Interviewer: The target is the C-terminal domain of DnaA, the bacterial protein that starts chromosome replication. Its sequence is: MQHKPRPRPDANDHVIAFRVHQLRTLGHLTPTDYVRLRSLELRIPSKIMLGPSRRQDITGHRRRIMWELREQRRMSLPAIARVFSRDHKTVFYALRKIEMENAQ
The binder is a nanobody, and the starting sequence is: QVQLVESGGGLVQAGGSLRLSCAASGSSISRYESGWYRQAPGKQRELVAAINIFGIIGYADSVKGRFTLSRDNAKNTVYLQMNSLKPEDTAVYYCNVVYIRNYWGQGTQVTVSS

Here is the predicted structure of the unmutated complex.
């Protein structure tokens, strides 16, 4: 799946791009703070990203962020599930879906 | 695996210019966030400029207006054009790309004499 283009740039996008990159390379964010920062980059309110929305664009981004936590932070499935208030089966299937997409 | 090779560093007088290059191999850089960091002796490494996967570029306040990051996807290379160089810009400059993991180059020395 191709990543979606952003709707439009604004004056804060350059500051956000700098800060997100800085924080990703330092690796000091809590998992929840990481999700909030990624949500900001995607222009999705963090409450929506962490919440129950089933909109296809939201769920796609959420699955990607779960996978980033697994791969970059080596978090367990239950730990990721707690961040998103989901059961671990939901996270398992999300990660499997991303892995299948990456294999293509 | 992504491999990065920096080049273009050197000795330059204050007010001068240098262009750093970071040639990537092993994967297309268009799929990564890329950044330039620098580290002066005795100091922590600091981010200078970064470009995200959407092509949005951000700069540290200390270099804004003087440094320009660019990316050439056809050459798989990220550049840092450094103008109006100051002695405080003296450091080893590292390029970095990140998708899942951080990949770093070996660094290239920039020395700005007064």
How does it sit?

Designer: It lies across a mostly helical face of the target, and I number both chains straight along the sequences shown. Everything here, structures and outcomes alike, is computed; no assay stands behind it.

In the first loop, binder Glu33 hydrogen-bonds target His21 and forms a salt bridge with target Arg24, but it also sits near target Glu41, which has the same charge. In the second loop, Ala50 rests on His21, Asn52 on Ala17, Phe54 on Leu42, and Ile56 on Asp13, His14 and Ala17, while the backbone of Ile57 hydrogen-bonds His14. In the third, Asn96 hydrogen-bonds His21, Ile100 meets Trp67 and Asn102 meets Thr25. Framework residues Tyr37, Leu47 and Ala60 fill in around Phe18, His21, Gln22 and Thr25.

Interviewer: Take a mutant with Ser34 to Thr, Ile53 to Phe and Gly58 to Asp. What do the old residues do?

Designer: Little. Ser34 grazes His21, Gly58 brushes His14 and Phe18, and Ile53 has no lasting contact. Predicted affinity decreases, so the parent sequence stays. The model offers no trustworthy pose, so new contacts can't be read. All three side chains are larger, and crowding is a plausible cause, but the mutations can't be separated.

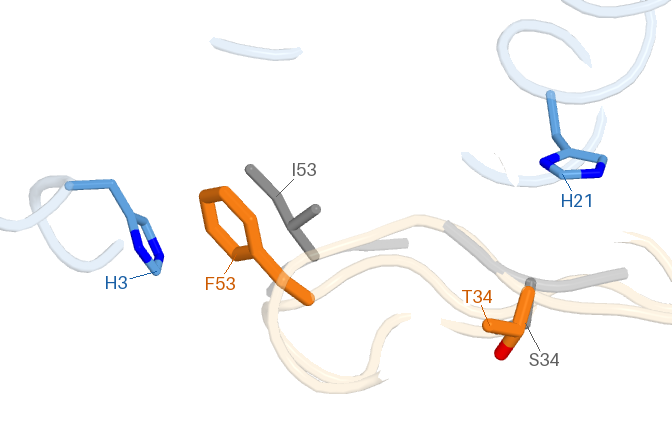
Binder mutations Ile53 to Phe and Ser34 to Thr, with old side chains gray, new ones orange, and target His3 and His21 blue, laid onto the earlier pose. Dashes in these pictures mark polar contacts in a single prediction; a bond that most other predictions lack is treated as absent in the text.

Interviewer: Next, Asn52 to Lys with Phe54 to Ile?

Designer: Asn52 lies against Ala17, and Phe54 against Leu42. This mutant is expected to hurt binding, and the parent sequence is unchanged. Its pose is too uncertain to interpret. One possible reason is that Lys puts a charge where Asn met a small nonpolar residue, though the loss of the Phe54 ring could matter as much.

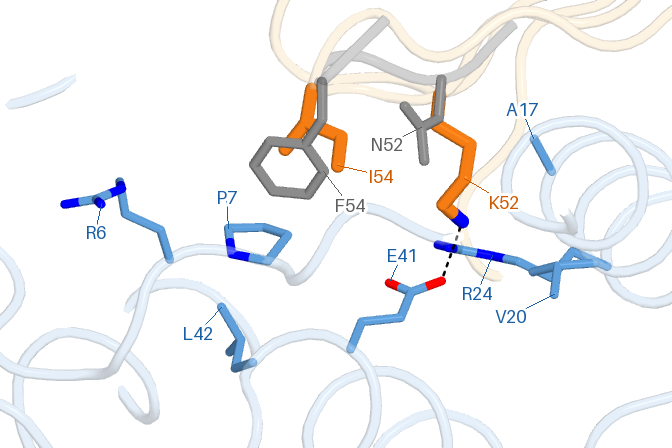
Binder mutations Asn52 to Lys and Phe54 to Ile, near target Arg6, Pro7, Ala17, Val20, Arg24, Glu41 and Leu42.

Interviewer: And Ser34 to Gly together with Phe54 to Tyr?

Designer: Again, Ser34 only skims His21 and Phe54 covers Leu42. Predicted affinity stays about level, so neither mutation is carried forward. Gly34 still skims His21, while Tyr54 now leans on Pro7 and Glu41 instead of Leu42. Position 54 keeps an aromatic ring, which may be why little changes.

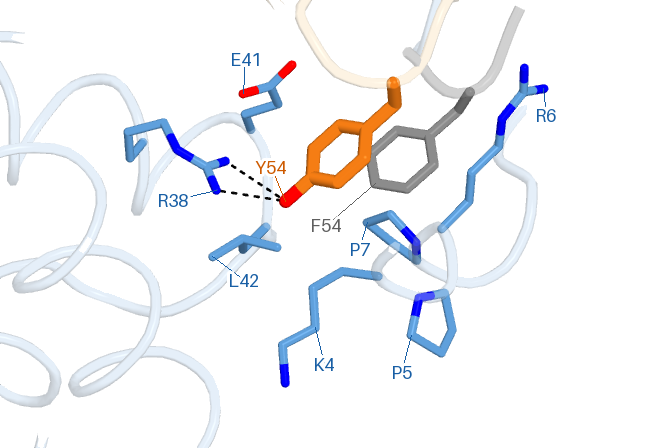
Binder mutation Phe54 to Tyr, with target Lys4, Pro5, Arg6, Pro7, Arg38, Glu41 and Leu42.

Interviewer: What about Ile56 to Leu plus Tyr99 to Asn?

Designer: Ile56 touches Asp13, His14 and Ala17. Tyr99 lightly touches several target residues, including Arg24, Arg64, Trp67 and Gln72. Predicted affinity decreases, and the parent sequence stands. No reliable pose shows what replaces those contacts. Losing the aromatic ring at 99 may contribute, but the Leu mutation isn't isolated.

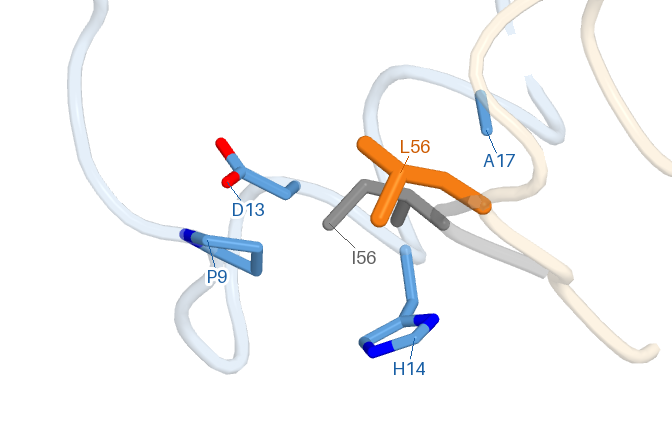
Binder mutation Ile56 to Leu, with target Pro9, Asp13, His14 and Ala17.

Interviewer: Now Gly35 to Leu and Phe54 to Leu.

Designer: Gly35 has a glancing contact with His21; Phe54 has its place on Leu42. The pair is expected to hurt, so the parent sequence is kept. The modelled pose can't be trusted in detail. Leu35 adds a bulky side chain where there was none, and Leu54 removes a ring; either could be responsible.

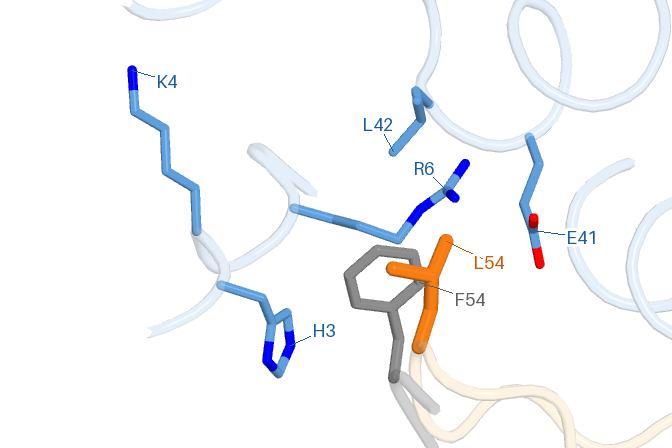
Binder mutation Phe54 to Leu, laid onto the earlier pose, with target His3, Lys4, Arg6, Glu41 and Leu42.

Interviewer: Asn52 to Gly with Tyr59 to Leu?

Designer: Asn52 sits on Ala17, and Tyr59 just reaches Phe18. Predicted affinity decreases, leaving the parent sequence in place. The new contacts are unclear because the pose is unreliable. Gly52 has no side chain to cover Ala17, which may explain part of the drop.

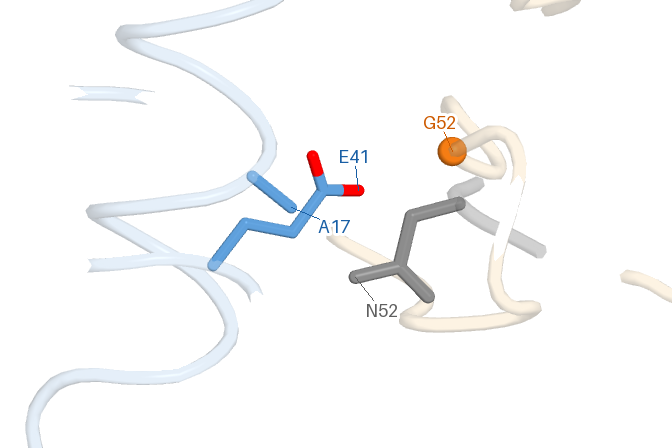
Binder mutation Asn52 to Gly, with target Ala17 and Glu41.

Interviewer: Then Gly58 to Val and Ile100 to Val.

Designer: Gly58 brushes His14 and Phe18, and Ile100 rests on Trp67. Predicted affinity decreases by a large margin, and the parent sequence remains. There is no dependable pose to examine. Val58 adds bulk at a Gly position while Val100 trims a nonpolar side chain, and the prediction doesn't say which matters more.

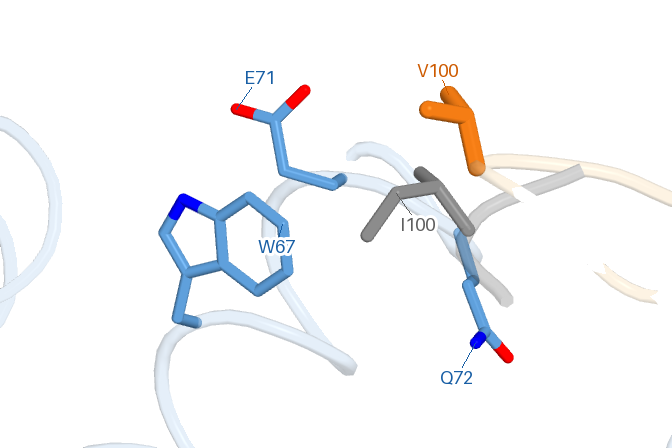
Binder mutation Ile100 to Val, laid onto the earlier pose, with target Trp67, Glu71 and Gln72.

Interviewer: How about Ala50 to Asn and Val98 to Tyr?

Designer: Ala50 lies on His21, and Val98 has marginal contact with His21 and Arg24. The mutant is expected to hurt, so the parent sequence carries on. Its pose is not well defined. Both new side chains are larger, so crowding around His21 is a reasonable guess.

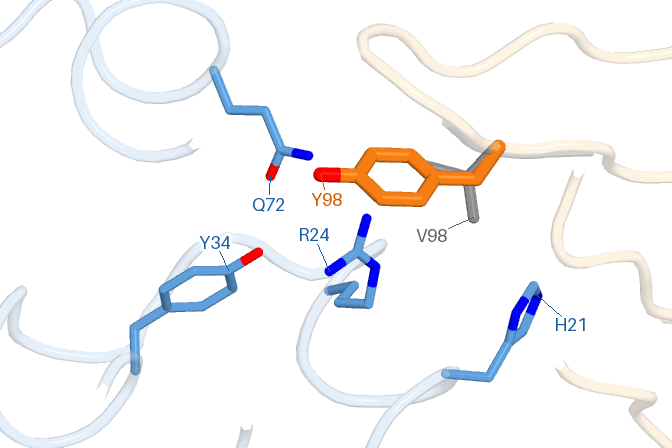
Binder mutation Val98 to Tyr, laid onto the earlier pose, with target His21, Arg24, Tyr34 and Gln72.

Interviewer: Glu33 to Asp with Arg101 to Met?

Designer: Glu33 has its hydrogen bond to His21, its salt bridge to Arg24 and its like-charged neighbor Glu41. Arg101 holds nothing steadily. Predicted affinity is essentially flat, and the parent sequence stays. Asp33 keeps the salt bridge and the awkward neighbor but loses the His21 hydrogen bond; Tyr37 also gains contact with Leu26. The unchanged charge at 33 probably accounts for the small effect.

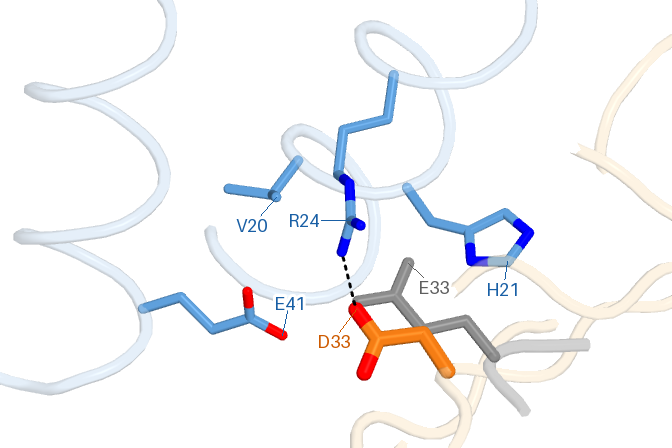
Binder mutation Glu33 to Asp, with target Val20, His21, Arg24 and Glu41.

Interviewer: Ile57 to Pro and Asn96 to Asp?

Designer: Ile57 uses its backbone to hydrogen-bond His14, and Asn96 hydrogen-bonds His21. The prediction barely moves, so the parent sequence is retained. Both hydrogen bonds survive, and Pro57 also touches His14 with its side chain. Keeping those bonds is the likely reason for the even result.

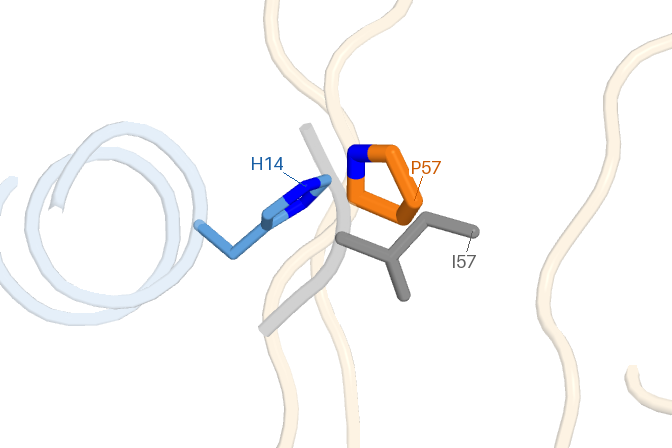
Binder mutation Ile57 to Pro, with target His14.

Interviewer: Consider Glu33 to Tyr, Phe54 to Tyr and Tyr59 to Asp together.

Designer: Glu33 has the mixed position between Arg24 and Glu41, Phe54 covers Leu42, and Tyr59 grazes Phe18. Predicted affinity increases by a large margin, so all three mutations join the parent sequence. Tyr33 now touches Val20, Arg24 and Glu41 and hydrogen-bonds Arg38 and Glu41. Tyr54 contacts Glu41 and Leu42, Asp59 still only grazes Phe18, and Tyr99 gains a hydrogen bond to Glu68. A likely factor is that neutral Tyr33 ends the charge clash with Glu41, though the three mutations aren't tested apart.

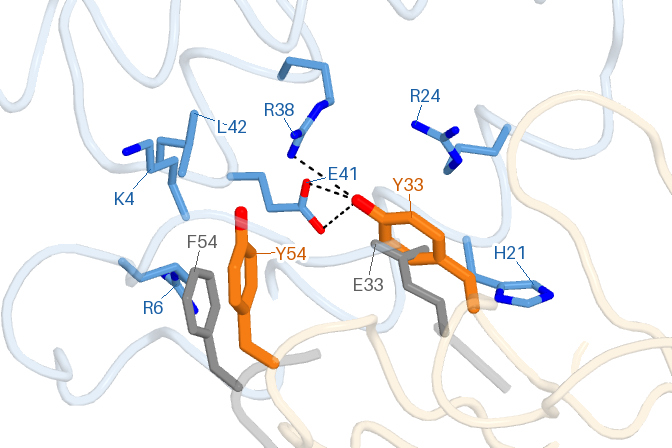
Binder mutations Glu33 to Tyr and Phe54 to Tyr, with target Lys4, Arg6, His21, Arg24, Arg38, Glu41 and Leu42.

Interviewer: From there, Tyr54 to Val and Asp59 to Gly?

Designer: Tyr54 touches Glu41 and Leu42; Asp59 has its slight contact with Phe18. Predicted affinity decreases, and the parent sequence keeps both residues. Val54 finds no steady partner, while Gly59 grazes Phe18 much as before. Tyr33 also loses its hydrogen bond to Arg38. Val is probably too small to replace the Tyr ring.

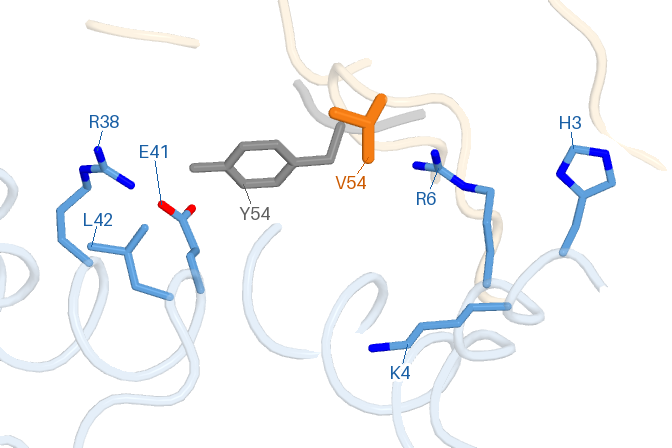
Binder mutation Tyr54 to Val, with target His3, Lys4, Arg6, Arg38, Glu41 and Leu42.

Interviewer: Ile53 to Pro with Asn102 to Asp?

Designer: Ile53 has no steady target contact, and Asn102 rests on Thr25. The mutant is expected to hurt, so the parent sequence holds. Pro53 still touches nothing steadily, and Asp102 has only a faint contact with Thr25. Elsewhere contacts are both gained and lost, including Tyr33's hydrogen bond to Arg38. The weaker Thr25 contact may contribute, but the picture doesn't settle the cause.

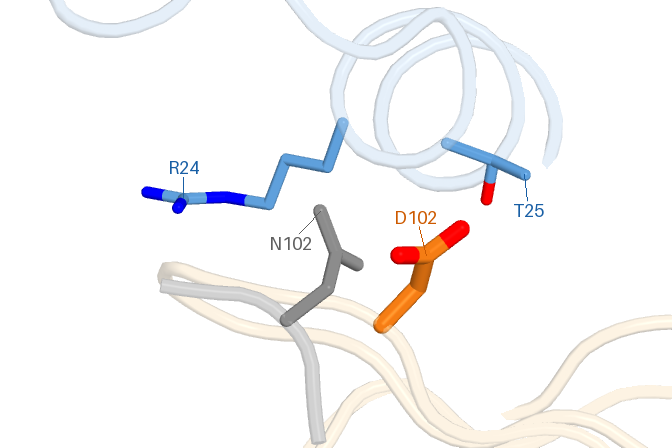
Binder mutation Asn102 to Asp, with target Arg24 and Thr25.

Interviewer: Now Asn96 to His and Tyr99 to Phe.

Designer: Asn96 hydrogen-bonds His21. Tyr99 touches Arg24 and Glu68, hydrogen-bonds Glu68, and makes a backbone hydrogen bond to Arg24. Predicted affinity increases, and both mutations enter the parent sequence. His96 keeps its hydrogen bond and adds contact with His21 and Thr25. Phe99 keeps the backbone bond and touches Glu68 and Gln72, but loses the Glu68 hydrogen bond. The larger His side chain may be what helps, although Phe99 can't be ruled out.

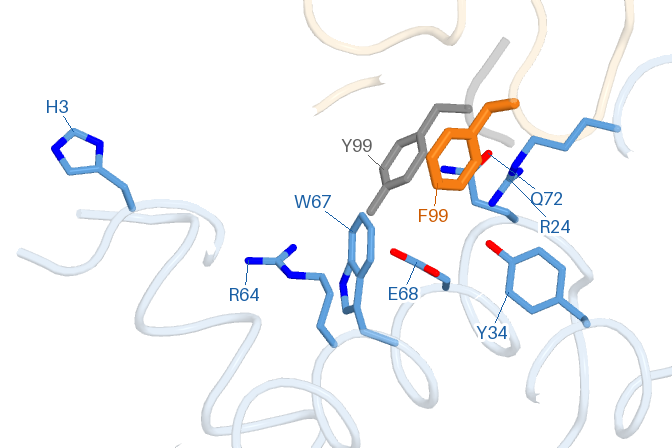
Binder mutation Tyr99 to Phe, with target His3, Arg24, Tyr34, Arg64, Trp67, Glu68 and Gln72.

Interviewer: Tyr54 to Phe, and Phe99 back to Tyr?

Designer: Tyr54 now touches Pro5, Arg6, Pro7 and Leu42, hydrogen-bonds Arg38, and makes a backbone hydrogen bond to Arg6. Phe99 has the contacts just described. Predicted affinity decreases sharply, so the parent sequence keeps Tyr54 and Phe99. No usable pose emerges. Phe54 lacks the hydroxyl needed for the Arg38 hydrogen bond, a possible cause that this pair alone can't prove.

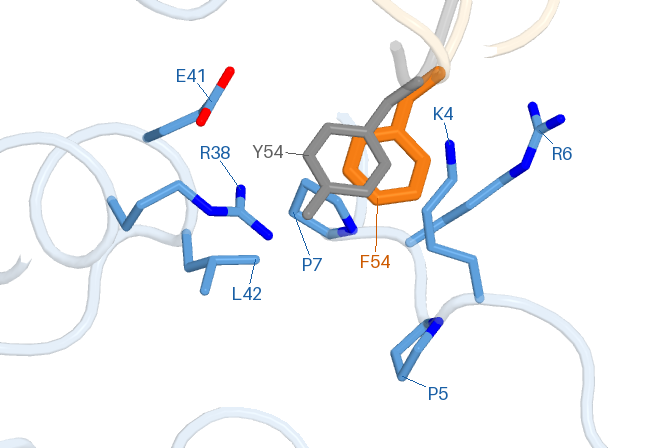
Binder mutation Tyr54 to Phe, laid onto the earlier pose, with target Lys4, Pro5, Arg6, Pro7, Arg38, Glu41 and Leu42.

Interviewer: And Tyr54 to Phe with Ser34 to Ala?

Designer: Tyr54 has the same broad set of contacts, and Ser34 merely skims His21. Again the predicted loss is large, and the parent sequence is untouched. Here the pose is readable: Ala34 still skims His21, but Phe54 touches only Arg6 and Leu42, without hydrogen bonds. The lost hydroxyl fits this result too.

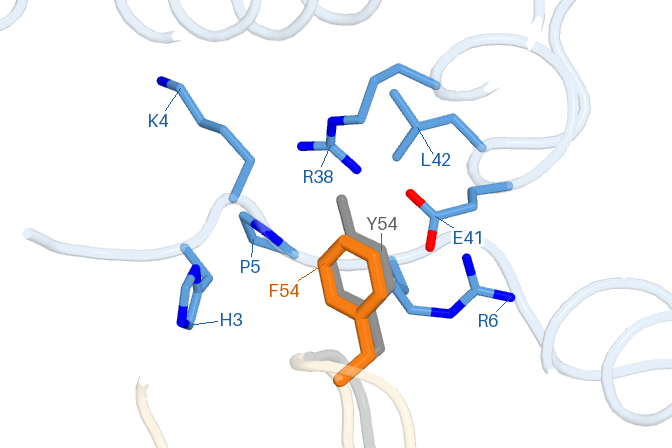
Binder mutation Tyr54 to Phe, with target His3, Lys4, Pro5, Arg6, Arg38, Glu41 and Leu42.

Interviewer: What of Val98 to Ser with Phe99 to Tyr?

Designer: Val98 lies against Arg24; Phe99 touches Glu68 and Gln72 and has its backbone bond to Arg24. Predicted affinity increases, and both mutations are carried forward. Ser98 only grazes Arg24. Tyr99 contacts Trp67 and Glu68, hydrogen-bonds Glu68, and makes backbone hydrogen bonds to Arg24 and Gln72. The restored hydroxyl is a likely contributor, but Ser98 may share the credit.

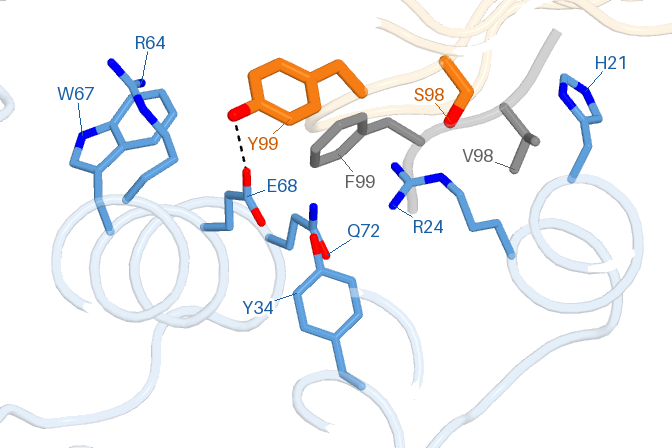
Binder mutations Phe99 to Tyr and Val98 to Ser, with target His21, Arg24, Tyr34, Arg64, Trp67, Glu68 and Gln72.

Interviewer: Ile56 to Val and Ile57 to Thr?

Designer: Ile56 covers Asp13, His14 and Ala17, and Ile57 has its backbone bond to His14. Predicted affinity decreases by a wide margin; the parent sequence stays. Strikingly, Val56 and Thr57 keep those same contacts. Farther away, Tyr54 loses Leu42, and Tyr99 loses Trp67 and its Glu68 hydrogen bond. Less nonpolar bulk may matter, but the local contacts don't explain so large a drop.

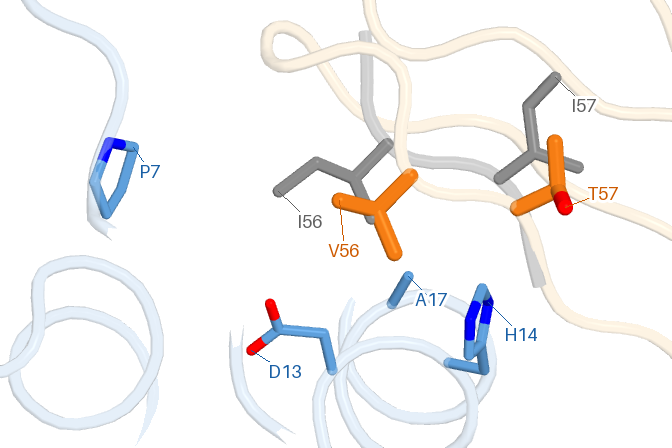
Binder mutations Ile56 to Val and Ile57 to Thr, with target Pro7, Asp13, His14 and Ala17.

Interviewer: Tyr33 to Phe and Tyr54 to Phe?

Designer: Tyr33 touches Arg24 and Glu41 and hydrogen-bonds Glu41. Tyr54 touches Pro7, Glu41 and Leu42 and hydrogen-bonds Arg38. The double mutant is expected to hurt badly, so the parent sequence keeps both Tyr residues. The pose is too uncertain to show new contacts. Both rings remain but both hydroxyls go, which suggests that the polar half of these side chains matters.

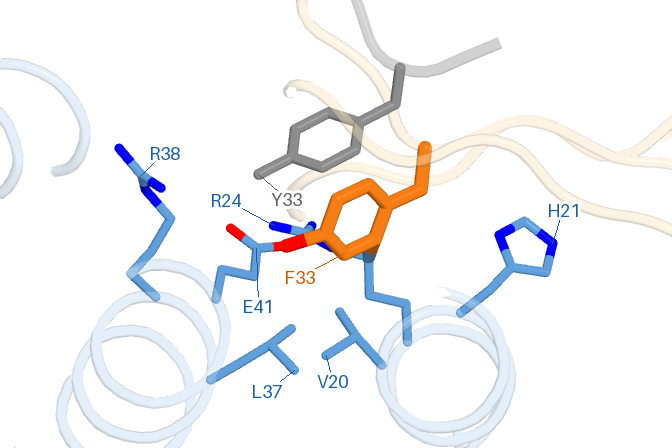
Binder mutation Tyr33 to Phe, with target Val20, His21, Arg24, Leu37, Arg38 and Glu41.

Interviewer: Which sequence is best overall?

Designer: The one carrying Tyr33, Tyr54, Asp59, His96 and Ser98, with Tyr99 as at the start. Its predicted affinity is far above that of the starting design: QVQLVESGGGLVQAGGSLRLSCAASGSSISRYYSGWYRQAPGKQRELVAAINIYGIIGDADSVKGRFTLSRDNAKNTVYLQMNSLKPEDTAVYYCHVSYIRNYWGQGTQVTVSS

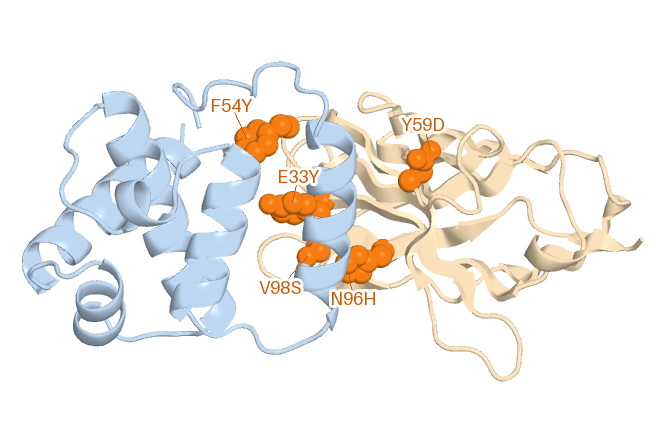
The whole final complex, with the target pale blue, the binder pale orange, and side chains that differ from the start as orange spheres.

Interviewer: So what does this target want from a binder?

Designer: The predictions favor Tyr at 33 and 54, where a ring can cover the surface and a hydroxyl can hydrogen-bond Glu41 or Arg38. At 54, Ile, Leu and Val all appear in weaker mutants, and Phe appears in three much weaker ones once Tyr is in place. At 33, an acid sits too near Glu41.

At 99, they favor an aromatic residue. Tyr can reach Glu68, while Phe also appears in an improved mutant, so the hydroxyl's value there is less certain. At 96, a side chain that hydrogen-bonds His21 suits the site, and His adds contact. Small Ser is accepted at 98, whereas bulky Tyr appears in a weaker mutant.

The nonpolar patch of Ile56 and Ile100, against Ala17 and Trp67, looks worth preserving, as does Asn52, though every mutation there comes with a partner. The same doubt applies to avoiding bulk at Gly35 and Gly58. Position 57 is less clear: Pro is tolerated, but Thr appears in a much weaker mutant. Lastly, Arg101 lies near target Arg74, a like charge that a neutral or acidic residue might relieve; Met there changes little in the original setting, so that remains an open idea.